# Fitting a nanobody to a DUF306 domain

A protein surface that mixes charged and oily groups poses a chemical problem: a binder must cover the hydrocarbon without stranding charges away from water. The site considered here, on a DUF306 domain-containing protein from Ascidiaceihabitans, was such a surface. The effects on binding described below all came from computation, as did the structures, and none was measured.

Target sequence: MKYLAFVLAFYATACTSDDVSQYDSTADTVWTLVTLDGTPFPAKATLTFPTSGQLAGRAPCNAYRAEQTAPYPAFAAGPILSTKAACPNLPLEQRYLKALGEVTHADITKTTLILTSTNGRTLQFKPDD

Starting nanobody: DVQLVESGGGLVNPGGSLRLSCAASGRTSGIYFMGWFRQAPGKEREFVVAISRDGITYDAVSLEGRFTISRDNAKNTVYLQINSLRPEDTAVYYCASTEKGIVFGLARPEYWDYWGQGTLVTVSS

Predicted structure:
Amino acid sequence: MKYLAFVLAFYATACTSDDVSQYDSTADTVWTLVTLDGTPFPAKATLTFPTSGQLAGRAPCNAYRAEQTAPYPAFAAGPILSTKAACPNLPLEQRYLKALGEVTHADITKTTLILTSTNGRTLQFKPDD
Amino acid sequence: DVQLVESGGGLVNPGGSLRLSCAASGRTSGIYFMGWFRQAPGKEREFVVAISRDGITYDAVSLEGRFTISRDNAKNTVYLQINSLRPEDTAVYYCASTEKGIVFGLARPEYWDYWGQGTLVTVSS
Repeated sequence: MKYLAFVLAFYATACTSDDVSQYDSTADTVWTLVTLDGTPFPAKATLTFPTSGQLAGRAPCNAYRAEQTAPYPAFAAGPILSTKAACPNLPLEQRYLKALGEVTHADITKTTLILTSTNGRTLQFKPDD
Repeated sequence: DVQLVESGGGLVNPGGSLRLSCAASGRTSGIYFMGWFRQAPGKEREFVVAISRDGITYDAVSLEGRFTISRDNAKNTVYLQINSLRPEDTAVYYCASTEKGIVFGLARPEYWDYWGQGTLVTVSS
């Protein structure tokens, strides 16, 4: 696999680099969380894809970011890093960021972004107003 | 060009706390981030926390806020406060520094330019 990946990188780089950012205008779309696991989320959380292979946003208390290089429709956040501001919504922030680290699939349209996992986790977003 | 020396590791009981230190020397004026990684037996080195030259901290969200980085007024020493220690926190803790200012790479060991030798923290079970 490792040496095949190096060989394929020489010949297949034009064919396989399609993460979720390629299916959205990352300069134009800020995705706002509507529901977590089917329940309206009672604080503001946003998600963006600033460039290929990256995600970033604002959780209820902190800015956060991670790598995301899985090919669409797969989704896999790498280690999520955040700033460390204290605020009353920290428990909600922790719940959101934990869920974001667990989702494995993306379904993106012009008006919705839905991230899911096989264990029933669901994050539903809409474009920010 | 930069030398990093960790200290403060040792044996602690579950639920306890420990403070690690990392002193930087040499050509330290170019340092943008200092931070901590850890490596448990049989596992890959993993990012814990970092602090920028401007004092902004970045935490690995998976560690649930139990790890706090701080910097002294001299800007050449950082500390890692570890609270509510658990047996799974047993690891060698490494201090690292980089001149790069790009946050997206902080979790990758390859991003970091200089490393200390590590200090062992053992949490009894």

Residues are numbered sequentially along each chain, not by an antibody scheme. In the starting model, the binder's CDR2 and neighbouring framework lay along target residues Ile80 to Lys84, while CDR3 covered target Gln54, Arg65 to Glu67, Pro79 and Leu81. Each mutant was made from, and compared with, the best design so far, called the current lead.

## 1. Tyr58 to Leu

Binder Tyr58, in CDR2, only grazed target Arg65, Ser82 and Thr83. With Leu in its place, the complex was predicted to form more readily, and this mutant became the current lead. Leu58 brushed target Leu81, Ser82 and Thr83, while binder Phe104 lost contact with target Ala66, and binder Leu106 loosened from target Leu81. These contacts did not explain the gain.

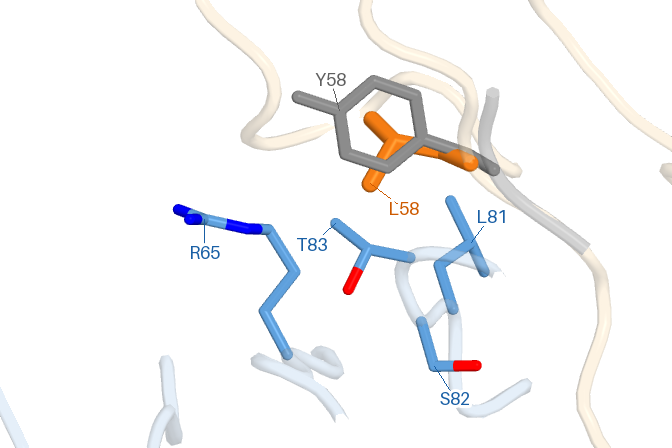
Tyr58 to Leu beside target Arg65, Leu81, Ser82 and Thr83, with the old side chain gray, the new one orange and target residues blue. Here and below, any dashes link polar atoms that lie close in one sampled model; a bond that most other predictions lack is treated as absent in the text.

## 2. Thr57 to Glu

Binder Thr57, also in CDR2, lay loosely beside target Ser82, Thr83 and Lys84. On swapping it for Glu, predicted binding improved, and the swap was kept. Glu57 formed a salt bridge with target Lys84, suggesting that the longer, acidic side chain suited this positive charge.

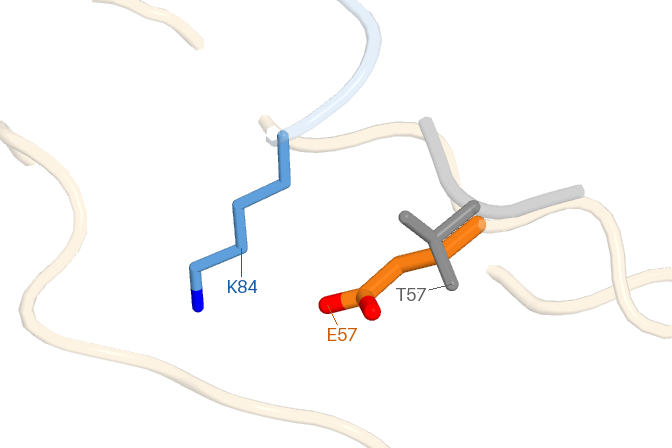
Thr57 to Glu beside target Lys84.

## 3. Leu58 to Tyr

This swap restored the original residue where binder Leu58 now skimmed target Arg65, Ser82 and Thr83. Interaction was computed to be disfavoured, so Leu stayed. Tyr58 made only faint contact with target Ser82 and Thr83. The preference for Leu thus held with Glu57 present, though its structural cause remained unclear.

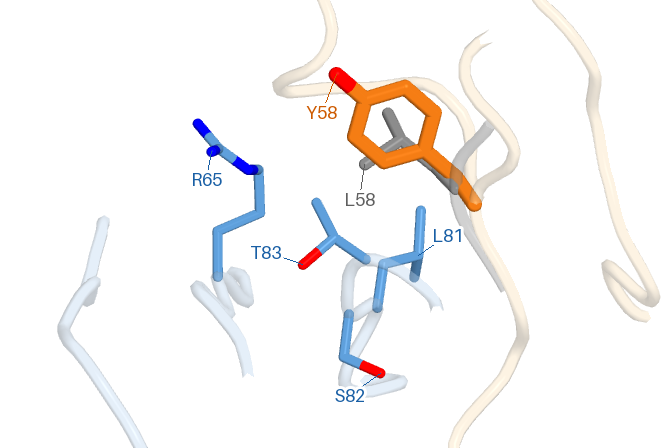
Leu58 to Tyr beside target Arg65, Leu81, Ser82 and Thr83.

## 4. Phe104 to Leu

Binder Phe104, in CDR3, rested against target Gln54 and Arg65. The modelled interaction suffered with Leu, and the swap was dropped. Leu104 kept Gln54 but no longer covered Arg65, so it probably fitted this strand surface less well.

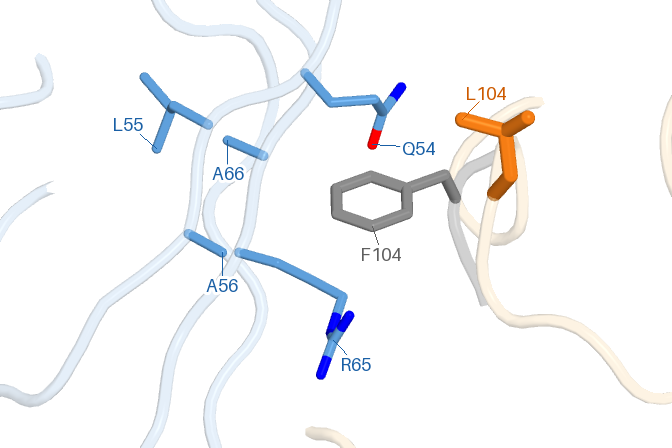
Phe104 to Leu beside target Gln54, Leu55, Ala56, Arg65 and Ala66.

## 5. Asp59 to Glu and Gly105 to Phe

Binder Asp59, in CDR2, shared a backbone hydrogen bond with target Ser82 and lay against target Lys84 in a salt bridge. Binder Gly105, in CDR3, scarcely met target Glu67. The predicted consequence of the two swaps was a gain, and both were carried forward. Glu59 preserved the aspartate's interactions, Phe105 still only grazed Glu67, and binder Glu57 lost its salt bridge. The contacts offered no clear reason, and neither swap could be credited alone.

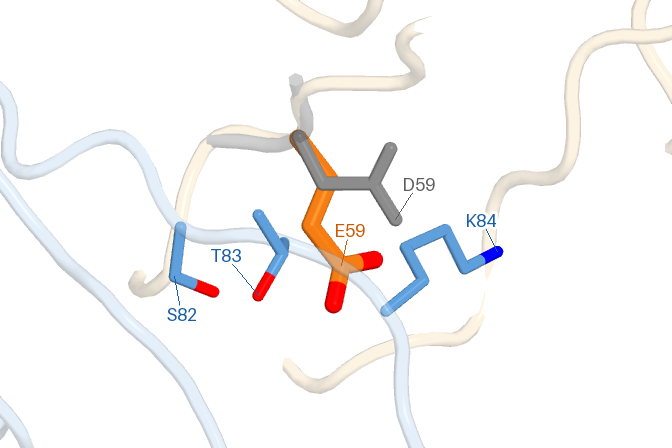
Asp59 to Glu beside target Ser82, Thr83 and Lys84.

## 6. Gly30 to Ser and Phe104 to Pro

Binder Gly30, in CDR1, had no lasting contact with the target, whereas Phe104 leaned on target Gln54 and Arg65. With both swaps, the complex was expected to form more readily, giving a new current lead. Ser30 also made no lasting contact, but Pro104 lay against target Gln54, Arg65, Ala66 and Glu67. Binder Val103 additionally reached target Leu81, and binder Phe105 settled onto target Glu67. Proline's compact ring may have let the loop sit closer, although a contribution from Ser30 could not be excluded.

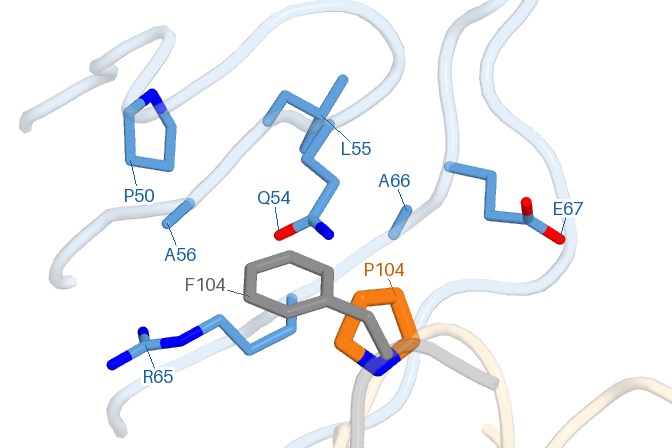
Phe104 to Pro beside target Pro50, Gln54, Leu55, Ala56, Arg65, Ala66 and Glu67.

## 7. Phe105 to Ala and Leu106 to Glu

In CDR3, binder Phe105 rested on target Glu67, and Leu106 brushed target Leu81. Predicted binding suffered severely with this pair, which was discarded. Ala105 hardly reached Glu67, while Glu106 formed a salt bridge with target Arg65. Despite new contacts from binder Leu58, Ala107 and Arg108, binder Val103 left target Arg65 and Leu81, and Pro104 left Arg65. The new charge pair apparently could not compensate for the disturbed packing.

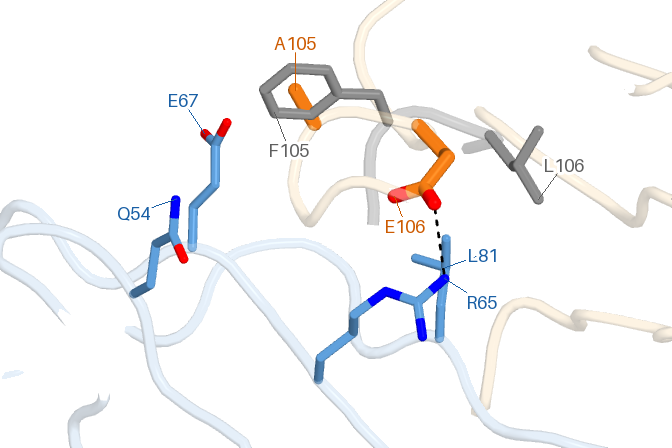
Phe105 to Ala and Leu106 to Glu beside target Gln54, Arg65, Glu67 and Leu81.

## 8. Val103 to Phe

Binder Val103, in CDR3, sat against target Arg65 and Leu81. Under the Phe swap, interaction was predicted to be disfavoured, and Val was retained. Phe103 kept both partners and added target Tyr64, while binder Ala107 reached target Leu81. The broader contact did not account for the loss, though the ring may have been too bulky to sit comfortably.

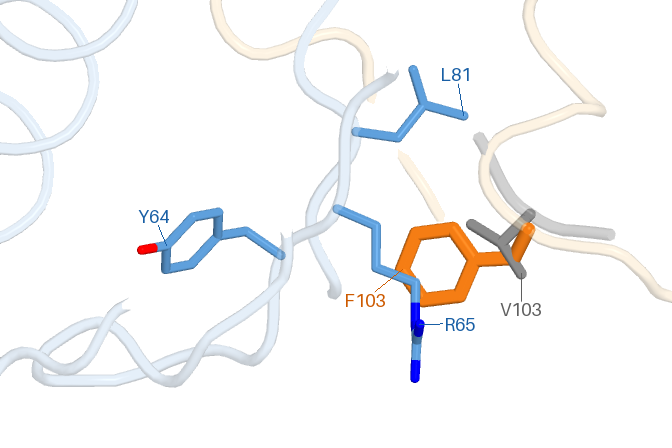
Val103 to Phe beside target Tyr64, Arg65 and Leu81.

## 9. Pro104 to Thr

Binder Pro104 covered target Gln54, Arg65, Ala66 and Glu67. The computed interaction was essentially unaffected by Thr, and the current lead stood. Thr104 hydrogen-bonded to Gln54 and kept Ala66 and Glu67, but not Arg65. Binder Arg108 drew against target Glu67, while Val103 lost target Leu81. Gains and losses plausibly cancelled, so proline was not the only compact residue tolerated.

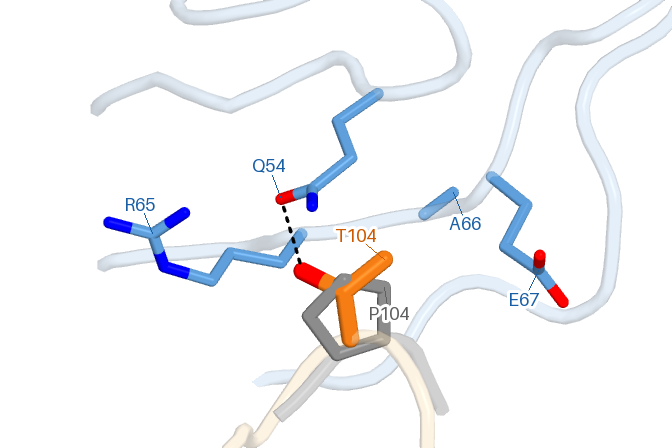
Pro104 to Thr beside target Gln54, Arg65, Ala66 and Glu67.

## 10. Pro104 to Tyr

Binder Pro104, on that same patch, was next swapped for Tyr. The modelled consequence was a loss, and Pro remained. Like the original Phe, Tyr104 lay against only target Gln54 and Arg65. Binder Val103 also lost target Leu81, and Phe105 lost target Glu67, suggesting that a large ring held the loop away from the surface.

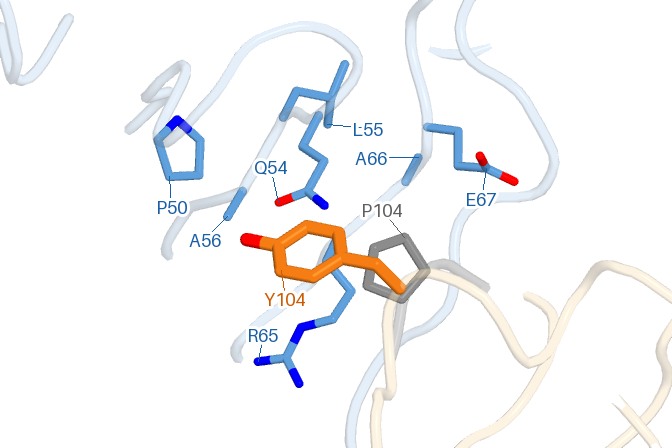
Pro104 to Tyr beside target Pro50, Gln54, Leu55, Ala56, Arg65, Ala66 and Glu67.

## 11. Glu57 to Gln and Ala107 to Tyr

Binder Glu57 lay along target Lys84, and Ala107, in CDR3, rested on target Pro79. With both swaps, the complex was predicted to form less readily, and neither was kept. Tyr107 retained Pro79 and added contact and a hydrogen bond with target Glu67. Gln57, however, only skimmed target Ser82 to Lys84, and framework Thr68 lost its hydrogen bond to Lys84. A weaker hold on the lysine or extra bulk at 107 could have been responsible.

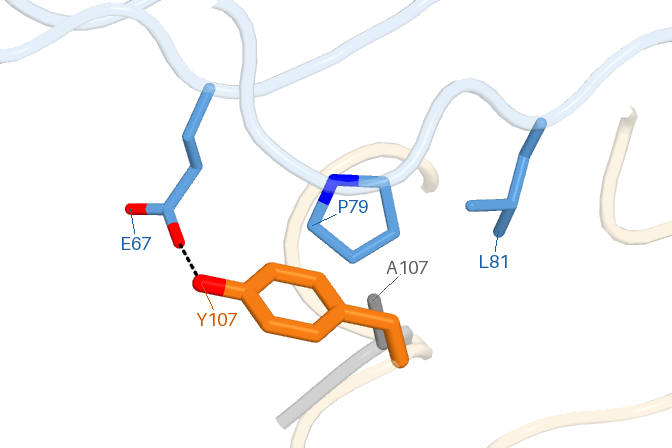
Ala107 to Tyr beside target Glu67, Pro79 and Leu81.

## 12. Val103 to Asp

Binder Val103, between target Arg65 and Leu81, was swapped for an acid. Expected binding suffered, and the mutant was set aside. Asp103 only grazed target Gln54, Arg65 and Leu81 and formed no salt bridge, although binder Ile102 moved onto Arg65 and Arg108 onto Glu67. The position seemed to need hydrocarbon against the leucine and the arginine's stem more than an opposing charge.

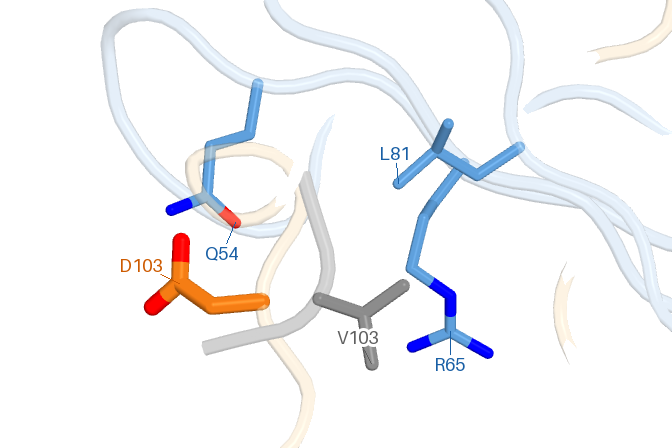
Val103 to Asp beside target Gln54, Arg65 and Leu81.

## 13. Ala107 to Val

Binder Ala107 touched target Pro79. With Val there, the modelled interaction was disfavoured, so Ala stayed. Val107 kept Pro79 and reached target Leu81, but binder Val103 lost that leucine. The larger side chain may simply have displaced a better contact.

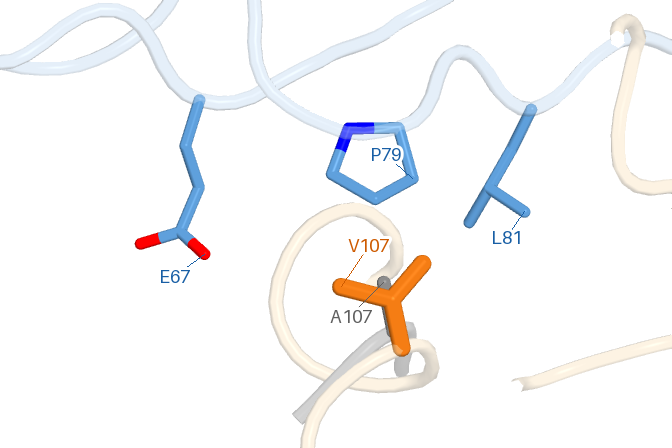
Ala107 to Val beside target Glu67, Pro79 and Leu81.

## 14. Pro104 to Gln and Leu106 to Trp

Binder Pro104 spanned target Gln54 and Arg65 to Glu67, while Leu106 lay just within reach of target Leu81. The predicted interaction suffered greatly with this pair, which was rejected. Trp106 pressed against target Arg65 and Leu81, binder Val103 lost both, and Gln104 only brushed Gln54 and Arg65. Target Lys84 gained a backbone hydrogen bond with binder Glu57 but lost its bond with Thr68. The larger residues probably unseated CDR3, though their effects could not be separated.

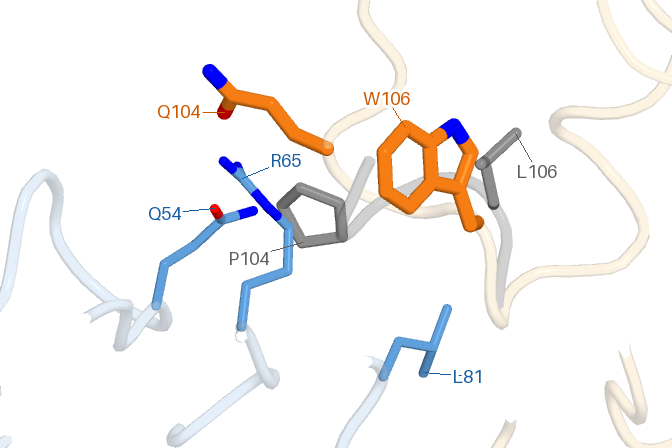
Pro104 to Gln and Leu106 to Trp beside target Gln54, Arg65 and Leu81, with the old binder laid onto the new pose.

## 15. Pro104 to Ser and Arg108 to Lys

Binder Pro104 occupied its strand patch, and Arg108, in CDR3, formed a salt bridge with target Glu67. The computed consequence of the two swaps was a loss, leaving the current lead unchanged. Lys108 kept the salt bridge and lay against Glu67. Ser104 hydrogen-bonded to target Gln54 and touched Ala66, but gave up Arg65 and Glu67. Reduced coverage was a plausible cause, although the Lys swap may have contributed.

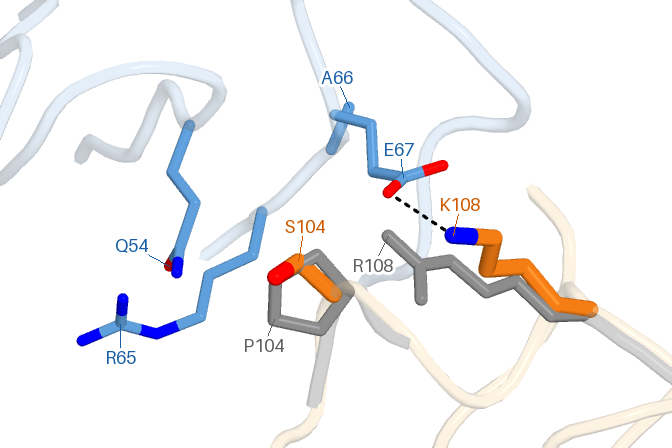
Pro104 to Ser and Arg108 to Lys beside target Gln54, Arg65, Ala66 and Glu67.

## The resulting design and the target's preferences

The best design was mutant 6, carrying Ser30, Glu57, Leu58, Glu59, Pro104 and Phe105. It was predicted to bind far better than the starting nanobody, with a confidently modelled interface.

Final nanobody: DVQLVESGGGLVNPGGSLRLSCAASGRTSSIYFMGWFRQAPGKEREFVVAISRDGIELEAVSLEGRFTISRDNAKNTVYLQINSLRPEDTAVYYCASTEKGIVPFLARPEYWDYWGQGTLVTVSS

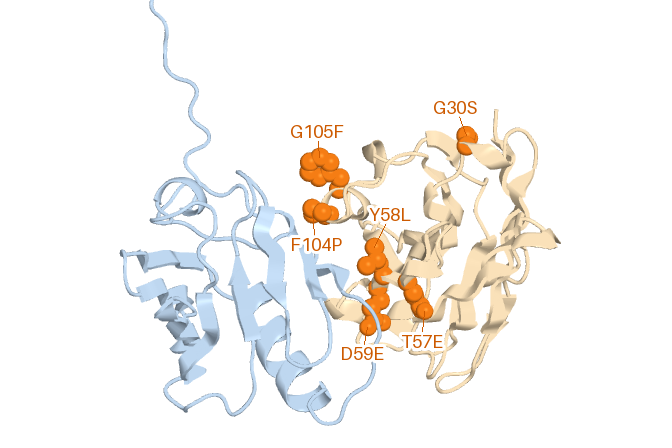
The whole final complex, with the target pale blue, the binder pale orange and the side chains that differ from the start as orange spheres.

The predictions favoured a binder that followed the target's backbone, with hydrogen bonds from binder Glu59 to target Ser82 and from Val61 to target Ile80. Target Lys84 suited acidic side chains at binder positions 57 and 59, and took hydrogen bonds from Thr68 and the Phe67 backbone. Leu was preferred to Tyr at 58, beside target Thr83. Framework Phe47 covered target Leu81 and Val61 covered Ile80 and Leu97, though these framework residues were never varied.

In CDR3, the predictions favoured a small hydrophobic residue at 103 against target Arg65 and Leu81, compact Pro or Thr at 104, and Ala at 107 against target Pro79. Phe105 and a positive charge at 108 met target Glu67, although neither was tested alone. They argued against aromatic bulk at 103 or 104, an acid at 103, enlargement at 107, and new salt bridges or contacts that came at the expense of the loop's close fit over target Arg65 and Leu81.